Sequence edits in a nanobody designed against an ABM domain-containing protein

The target was an ABM domain-containing protein from Bacillota: MAKTAWIFSYKLRKNVTKEEFIECTQKLHDEVISKAKGFLSWEHYLQDQTWTDFVLWETEEDAKNATTVGQGKEVTEKFYACIQMQTCRALISQLVKQY

The starting nanobody, numbered sequentially along its chain, was: AVQLQASGGGFVQPGGSLRLSCAASGFDISKYNVGWFRQAPGKEREFVSYIYNASSLSYYEDSVKGRFTISRDNSKNTVYLQMNSLRAEDTATYYCAANWIPDIEEDAFEYWGQGTQVTVSS

The two are predicted to dock like this:
């Protein structure tokens, strides 16, 4: 099974600061995402107002199963509340080659 | 077999209410985000509403915000669209669709239901 990346891009809601968002993602990482089966890493990138996340998983199955591991948790709710959902674009990509 | 079944459409007067259902069979809808789309005769299909699998948050197209409510009942493997204060311009065939990634573009949806007709007329 190939390693798999979640690749999300989005804009934050206008009243959410960079510092507030990073606080939310730190908690989401520590309490939920880092404990999910197959989690490898999570990186945030920012260009202008567009955030791009790269979240790496051991397998595609691990990546798919992880979409619900935070269900019902406050940290997950706060994370989604920071994002303008209509701006979210998502790719799921498998590793083909690492040089 | 895997399918989504949209139902609950009908004939209603302006100002009335309807509740649409999107029932999943052959898969667990709690693992999916669900969107509603609609298509009026002679028009392109348009986004209506979306509910996440990982949170209680929902998103609505501006023209339905405050009048429509999307909700989820995982024990019945079903998502609902409560439509209140219906208007003639809400007349359309309504479709539900599911995906596991949080992307509302039509091509990001893996499963689509058959449409259910909503007709609002005076």
């Amino acid at each position: 099974m190939a390693k798999t990346a979640w690749i999300f891009s989005y804009k934050l809601r206008k009243n959410v600061t960079k510092e507030e968002f990073i606080e939310c993602t730190q908690k989401l990482h520590d309490e939920v995402i880092s404990k999910a089966k197959g989690f490898l890493s999570w990186e945030h990138y920012l260009q202008d107002q567009t955030w791009t996340d790269f979240v790496l998983w051991e397998t595609e199955e691990d990546a798919k199963n992880a979409t619900t591991v935070g269900q019902g948790k406050e940290v997950t709710e706060k994370f989604y509340a920071c994002i303008q959902m209509q701006t979210c674009r998502a790719l799921i990509s498998q590793l083909v080659k690492q040089y | 077999a895997v399918q989504l079944q949209a139902s609950g459409g009908g004939f209603v007067q302006p100002g009335g209410s309807l509740r649409l259902s999107c029932a999943a069979s052959g898969f667990d809808i709690s693992k999916y985000n669900v969107g509603w789309f609609r298509q009026a005769p002679g028009k392109e299909r348009e986004f209506v509403s979306y509910i996440y699998n990982a949170s209680s948050l929902s998103y609505y197209e501006d023209s339905v915000k405050g009048r429509f409510t999307i909700s989820r009942d995982n024990s019945k493997n079903t998502v609902y669209l409560q439509m209140n204060s219906l208007r003639a311009e809400d007349t359309a065939t309504y479709y539900c669709a599911a995906n596991w990634i949080p992307d509302i573009e039509e091509d990001a949806f893996e499963y689509w239901g058959q449409g259910t007709q909503v007709t609002v007329s005076s």

All structures and binding effects described here were inferred by computation, and none was observed experimentally.

Modeling suggested that, upon Asp103Met, the binder retained its affinity for the target. In CDR3, Asp103 had rested against target Arg89 and hydrogen-bonded to the backbone of target Ala90. Methionine gave up the bond but lay against both residues, which may have compensated. The starting design remained the incumbent.

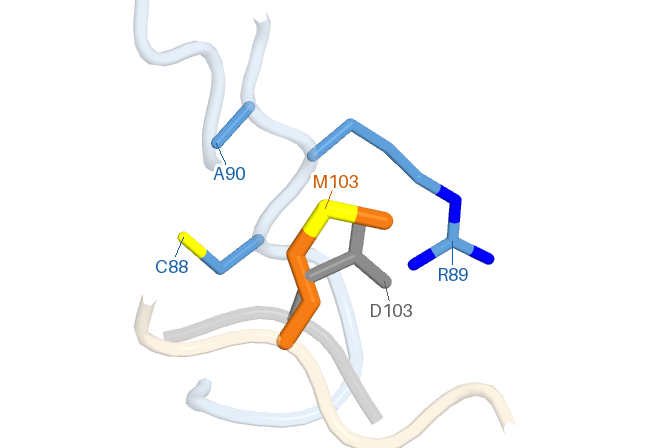
Asp103Met, with the old side chain in gray, the new one in orange, and target Cys88, Arg89 and Ala90 in blue. The close-ups each come from a single predicted structure, whose polar contacts are dashed; the text goes by what most predictions agree on, which may be fewer bonds.

With Glu105Arg, the binder was predicted to hold the target more firmly. This CDR3 edit replaced a salt bridge to target Arg89 with a close approach of like charges, while the side chains stayed in contact. Arginines can stack despite their charge, but the contacts did not explain the gain. The variant became the incumbent.

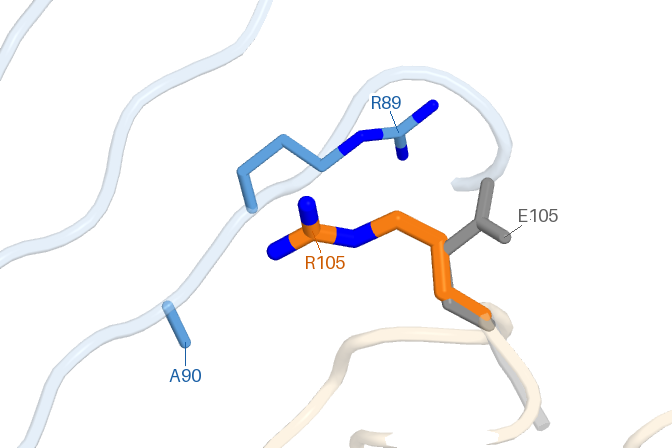
Glu105Arg beside target Arg89 and Ala90.

In the Asp103Ser variant, the binder's modeled hold on the target was far weaker. Serine lost the hydrogen bond to target Ala90 and only grazed target Met85, Cys88, Arg89 and Ala90. Unlike methionine, it was probably too short to offer packing in place of the bond.

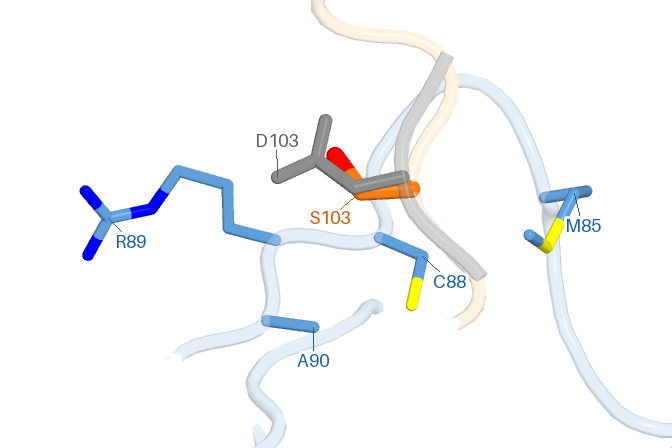
Asp103Ser with target Met85, Cys88, Arg89 and Ala90.

Binding computed for Pro102Leu+Asp103Trp was much weaker than the incumbent's. Binder Pro102 had sat against target Phe8, next to the bond from binder Asp103 to target Ala90, but the variant could not be placed reliably on the target. Losing proline's rigidity or adding bulk may have disturbed CDR3, and the two edits could not be separated.

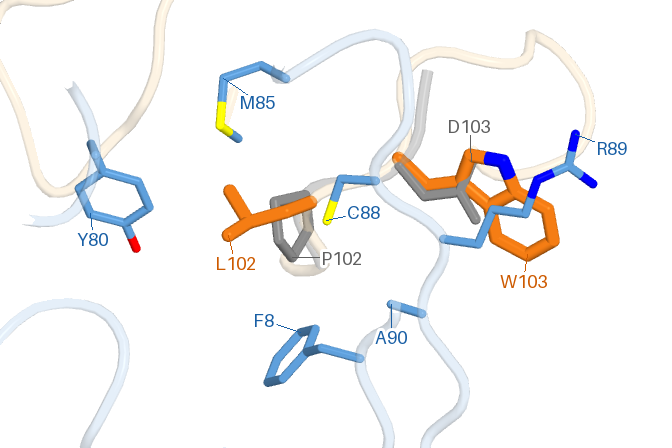
Pro102Leu+Asp103Trp with target residues including Phe8, Arg89 and Ala90.

With Trp100Tyr included, the binder was expected to track the incumbent closely. The smaller CDR3 ring kept contact with target Lys64 and Ile92 but no longer reached Thr67. Binder Tyr32 lost its hydrogen bond to target Lys64, while binder Asn53 met target Thr68. These changes apparently balanced, and the edit was not kept.

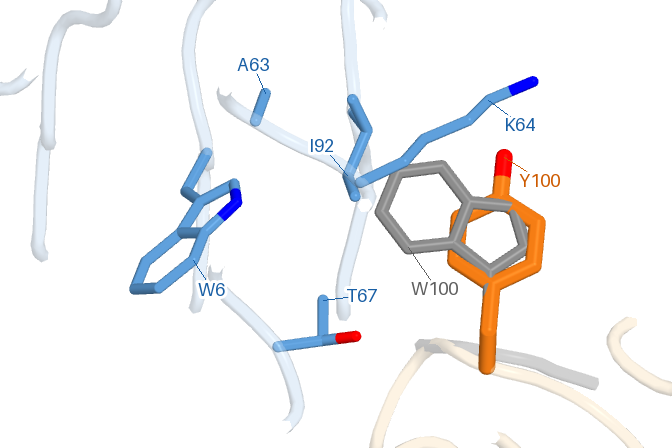
Trp100Tyr with target Trp6, Ala63, Lys64, Thr67 and Ile92.

Asp103Ile seemed to diminish predicted affinity sharply, and no dependable bound arrangement emerged. Isoleucine's side chain cannot reproduce aspartate's hydrogen bond to target Ala90. Because methionine had been tolerated, albeit before Glu105Arg, branching near the backbone was a likelier problem than hydrophobicity itself.

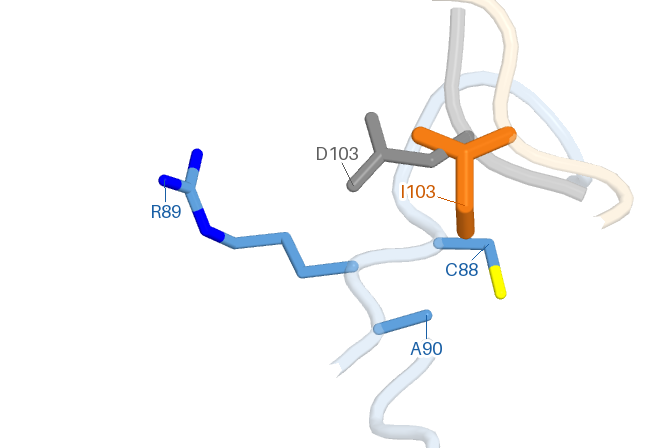
Asp103Ile beside target Cys88, Arg89 and Ala90.

Modeling suggested that, upon Tyr59Leu+Ile101Tyr, the binder gained affinity. In CDR2, Leu59 touched target Gln86 as tyrosine had. In CDR3, Tyr101 kept isoleucine's contacts with target Ala90 and Ile92 and added Phe8, a plausible aromatic partner. Binder Trp100 also reached target Trp6 and Ala63, and binder Tyr32 settled against target Lys64. The comparison did not apportion the gain, and both edits entered the incumbent.

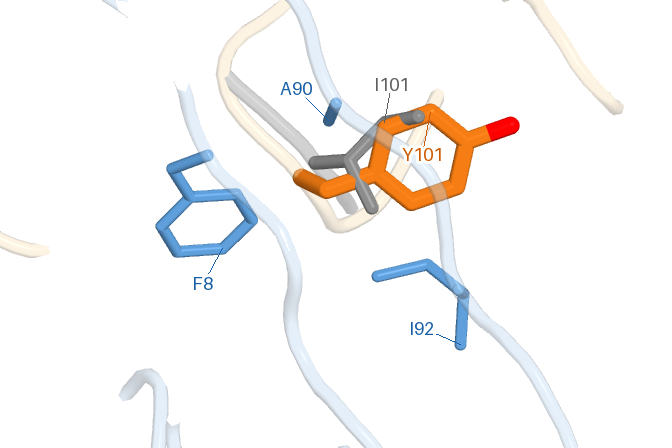
Ile101Tyr with target Phe8, Ala90 and Ile92.

With Trp100Arg, the binder held the target more firmly in the model. Tryptophan had spread across target Trp6, Ala63, Lys64, Thr67 and Ile92. Arginine instead lay along target Lys64 and hydrogen-bonded to its backbone and to Thr67. Binder Tyr101 exchanged target Ala90 for Trp6 and Thr67, binder Asn53 met target Thr68, and binder Tyr32 left target Lys64. A long hydrogen-bond donor may have suited this helix while letting the neighboring tyrosine cover the vacated surface. The edit was carried forward.

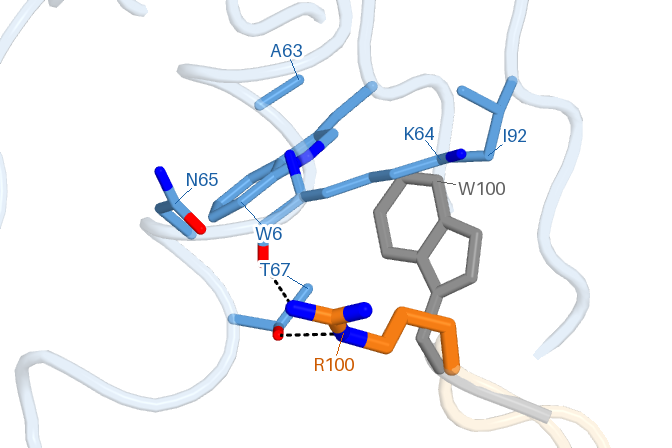
Trp100Arg with target residues including Trp6, Lys64, Thr67 and Ile92.

In the Leu59Ala+Arg100Ser variant, the predicted hold was far weaker. Ser100 still touched target Lys64 but made none of arginine's hydrogen bonds, and Ala59 contacted target Met85 instead of Gln86. Binder Pro102 came away from target Met85 and Cys88. New contacts from binder Ser30 to target Gln71 and from binder Leu57 to target Tyr80 and Ala81 apparently could not offset shortening both side chains.

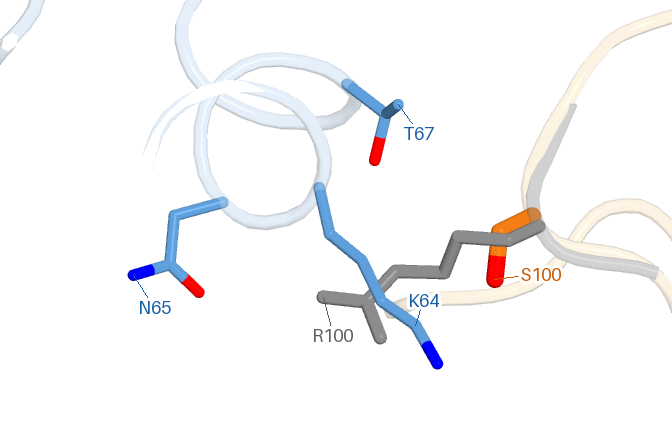
Arg100Ser beside target Lys64, Asn65 and Thr67.

Computation for Tyr101Ile gave much weaker binding. The restored isoleucine touched target Ala90 and Ile92 but not Trp6, Phe8 or Thr67, and binder Arg100 lost its hydrogen bond to target Thr67. This reversion isolated the value of Tyr101 in the incumbent, where its ring probably both covered the target's aromatic strand residues and helped position the arginine.

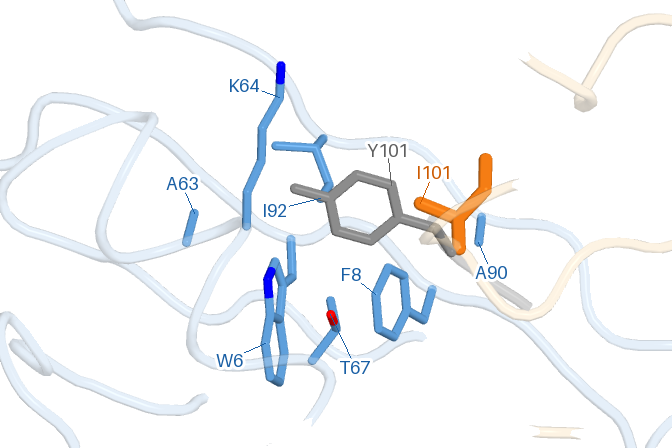
Tyr101Ile with target residues including Trp6, Phe8, Thr67, Ala90 and Ile92.

As long as Lys31Asn+Arg100Trp was included, the binder was expected to fall far behind the incumbent. Position 31, in CDR1, only brushed target Thr67 and Thr68 with either side chain. Trp100 recovered its broad packing, and binder Tyr32 returned to target Lys64, but arginine's hydrogen bonds disappeared and binder Tyr101 withdrew from target Trp6 and Thr67. This agreed with the earlier preference for arginine, although Lys31Asn could have contributed.

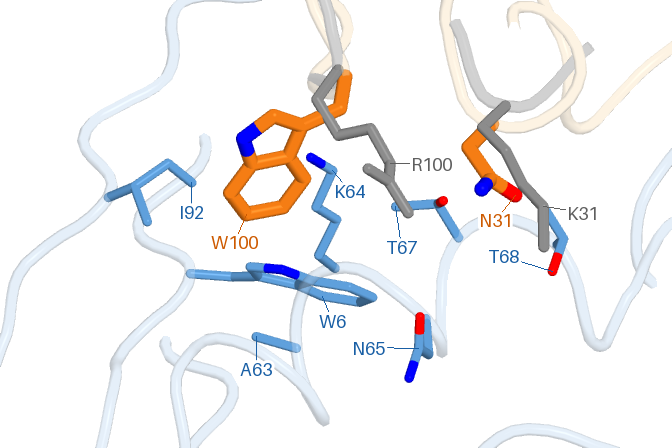
Lys31Asn+Arg100Trp with target residues including Trp6, Lys64, Thr67 and Thr68.

Tyr52Ile seemed to leave computed affinity intact. At this CDR2 position, isoleucine kept contact with target Met85 but lost Tyr80. Binder Leu59 also reached target Met85, while binder Asn53 left target Thr68. An aromatic ring thus appeared dispensable here, but the incumbent was retained.

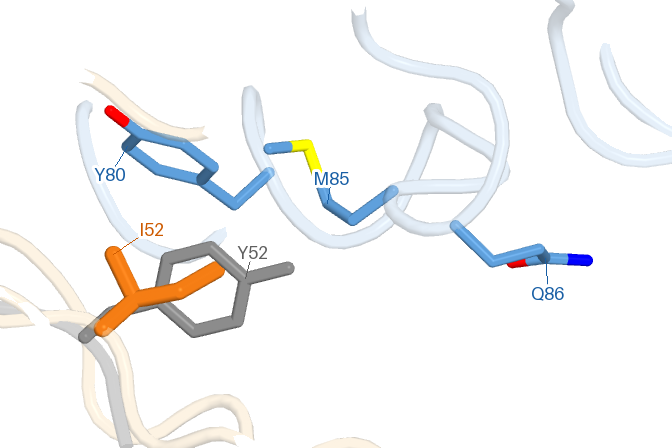
Tyr52Ile beside target Tyr80, Met85 and Gln86.

Modeling suggested that, upon Ser56Ile+Tyr101Val, the binder lost affinity. In CDR2, Ile56 preserved the backbone hydrogen bond to target Glu77 but lacked the one from serine's hydroxyl. Val101 touched target Phe8, Ala90 and Ile92 without reaching Trp6 or Thr67, and the bond from binder Arg100 to target Thr67 was again lost. Either edit could have been responsible.

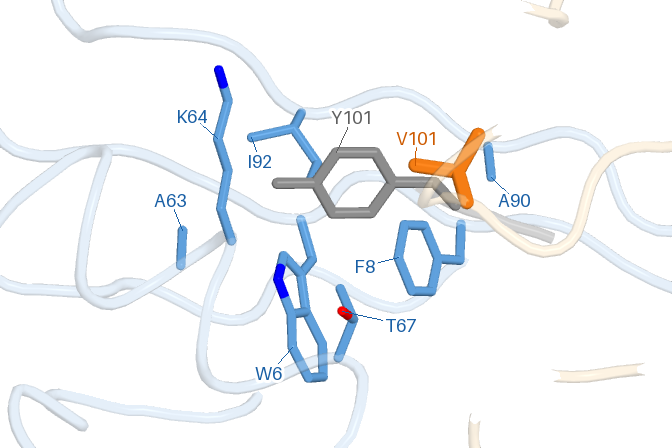
Tyr101Val with target residues including Trp6, Phe8, Thr67, Ala90 and Ile92.

With Leu57Tyr+Arg100Trp, the binder was predicted to hold the target much less firmly. Leu57, in CDR2, had rested on target Met85, whereas tyrosine only skimmed target Arg13 and Glu77. Trp100 again traded hydrogen bonds for packing. Binder Tyr52, Asn53 and Ser55 lost interactions with target Tyr80, Thr68 and Glu77, respectively, suggesting that CDR2 sat less well despite new contacts from CDR1.

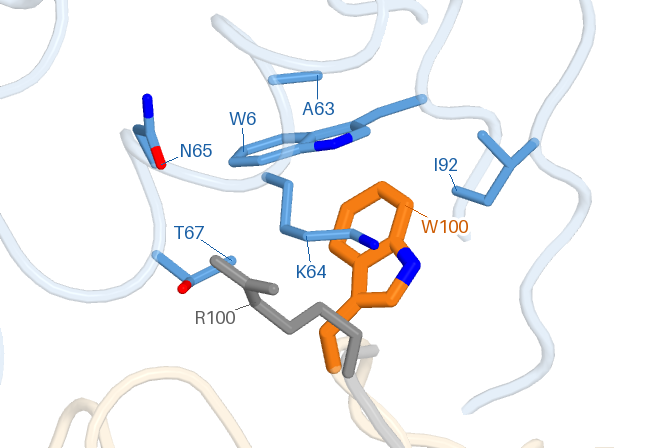
Arg100Trp with target Trp6, Ala63, Lys64, Asn65, Thr67 and Ile92.

In the Arg100Trp+Ile104Pro variant, the modeled hold was far weaker. Pro104 kept isoleucine's contact with target Gln86, though it may have constrained the CDR3 backbone. Arginine's hydrogen bonds were lost, along with the same interactions of binder Tyr52, Asn53 and Ser55. Every variant restoring Trp100 had fared poorly, which suggested a shared cause, although each carried another edit.

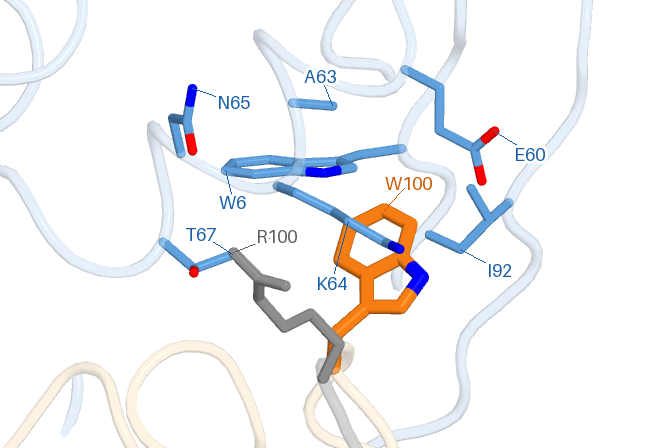
Arg100Trp with target residues including Trp6, Glu60, Lys64 and Thr67.

Binding computed for Leu59Ile was essentially unaltered. Both isomers lay against target Gln86, so this contact appeared insensitive to branching. Added hydrogen bonds from the backbone of binder Ser30 to target Gln71, and from binder Tyr52 to the backbone of target Met85, brought no clear benefit. The edit was not adopted.

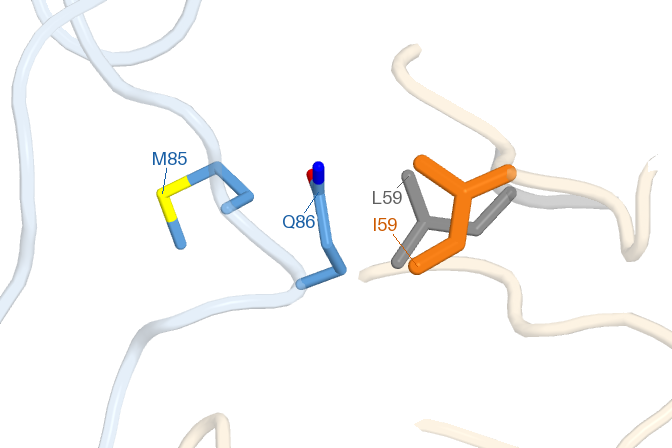
Leu59Ile beside target Met85 and Gln86.

The best design overall carried Tyr59Leu+Trp100Arg+Ile101Tyr+Glu105Arg, had a confidently modeled interface, and was predicted to bind far better than the starting design: AVQLQASGGGFVQPGGSLRLSCAASGFDISKYNVGWFRQAPGKEREFVSYIYNASSLSLYEDSVKGRFTISRDNSKNTVYLQMNSLRAEDTATYYCAANRYPDIREDAFEYWGQGTQVTVSS

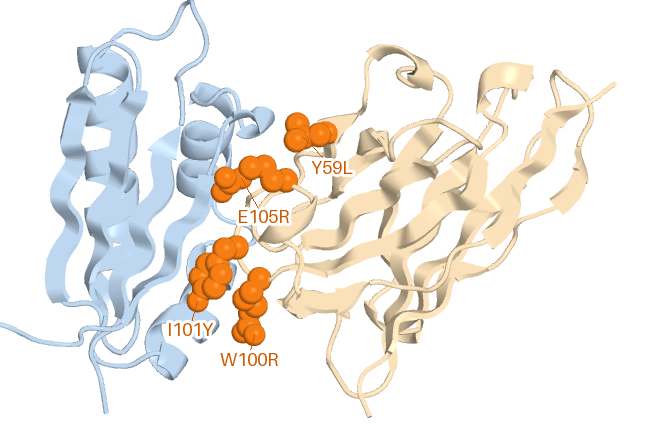
The final complex, with the target in pale blue, the binder in pale orange, and side chains that differ from the start as orange spheres.

Taken together, the predictions favored a CDR3 that engaged both a helix and the strands of the target. Binder position 100 did best with arginine, a long donor reaching target Lys64 and Thr67, and position 101 with tyrosine, whose ring covered target Trp6, Phe8 and Ile92. Binder Pro102 lay against target Phe8, Met85 and Cys88, while binder Asp103 bonded to the backbone of target Ala90, with methionine its only tolerated replacement among those tried. At binder position 105, arginine was preferred to glutamate despite the nearby target Arg89.

In CDR2, the favored design offered hydroxyls at positions 55 and 56 to target Glu77, and hydrophobic side chains at 52, 57 and 59 to the surface formed by target Tyr80, Met85 and Gln86. Isoleucine was acceptable at binder position 52 or 59. The predictions argued against serine or isoleucine at binder position 103, isoleucine at 101, and tryptophan at 100 beside Tyr101. Ser100, Val101, Leu102, Trp103 and the other binder residues tested only in losing pairs were disfavored with less certainty.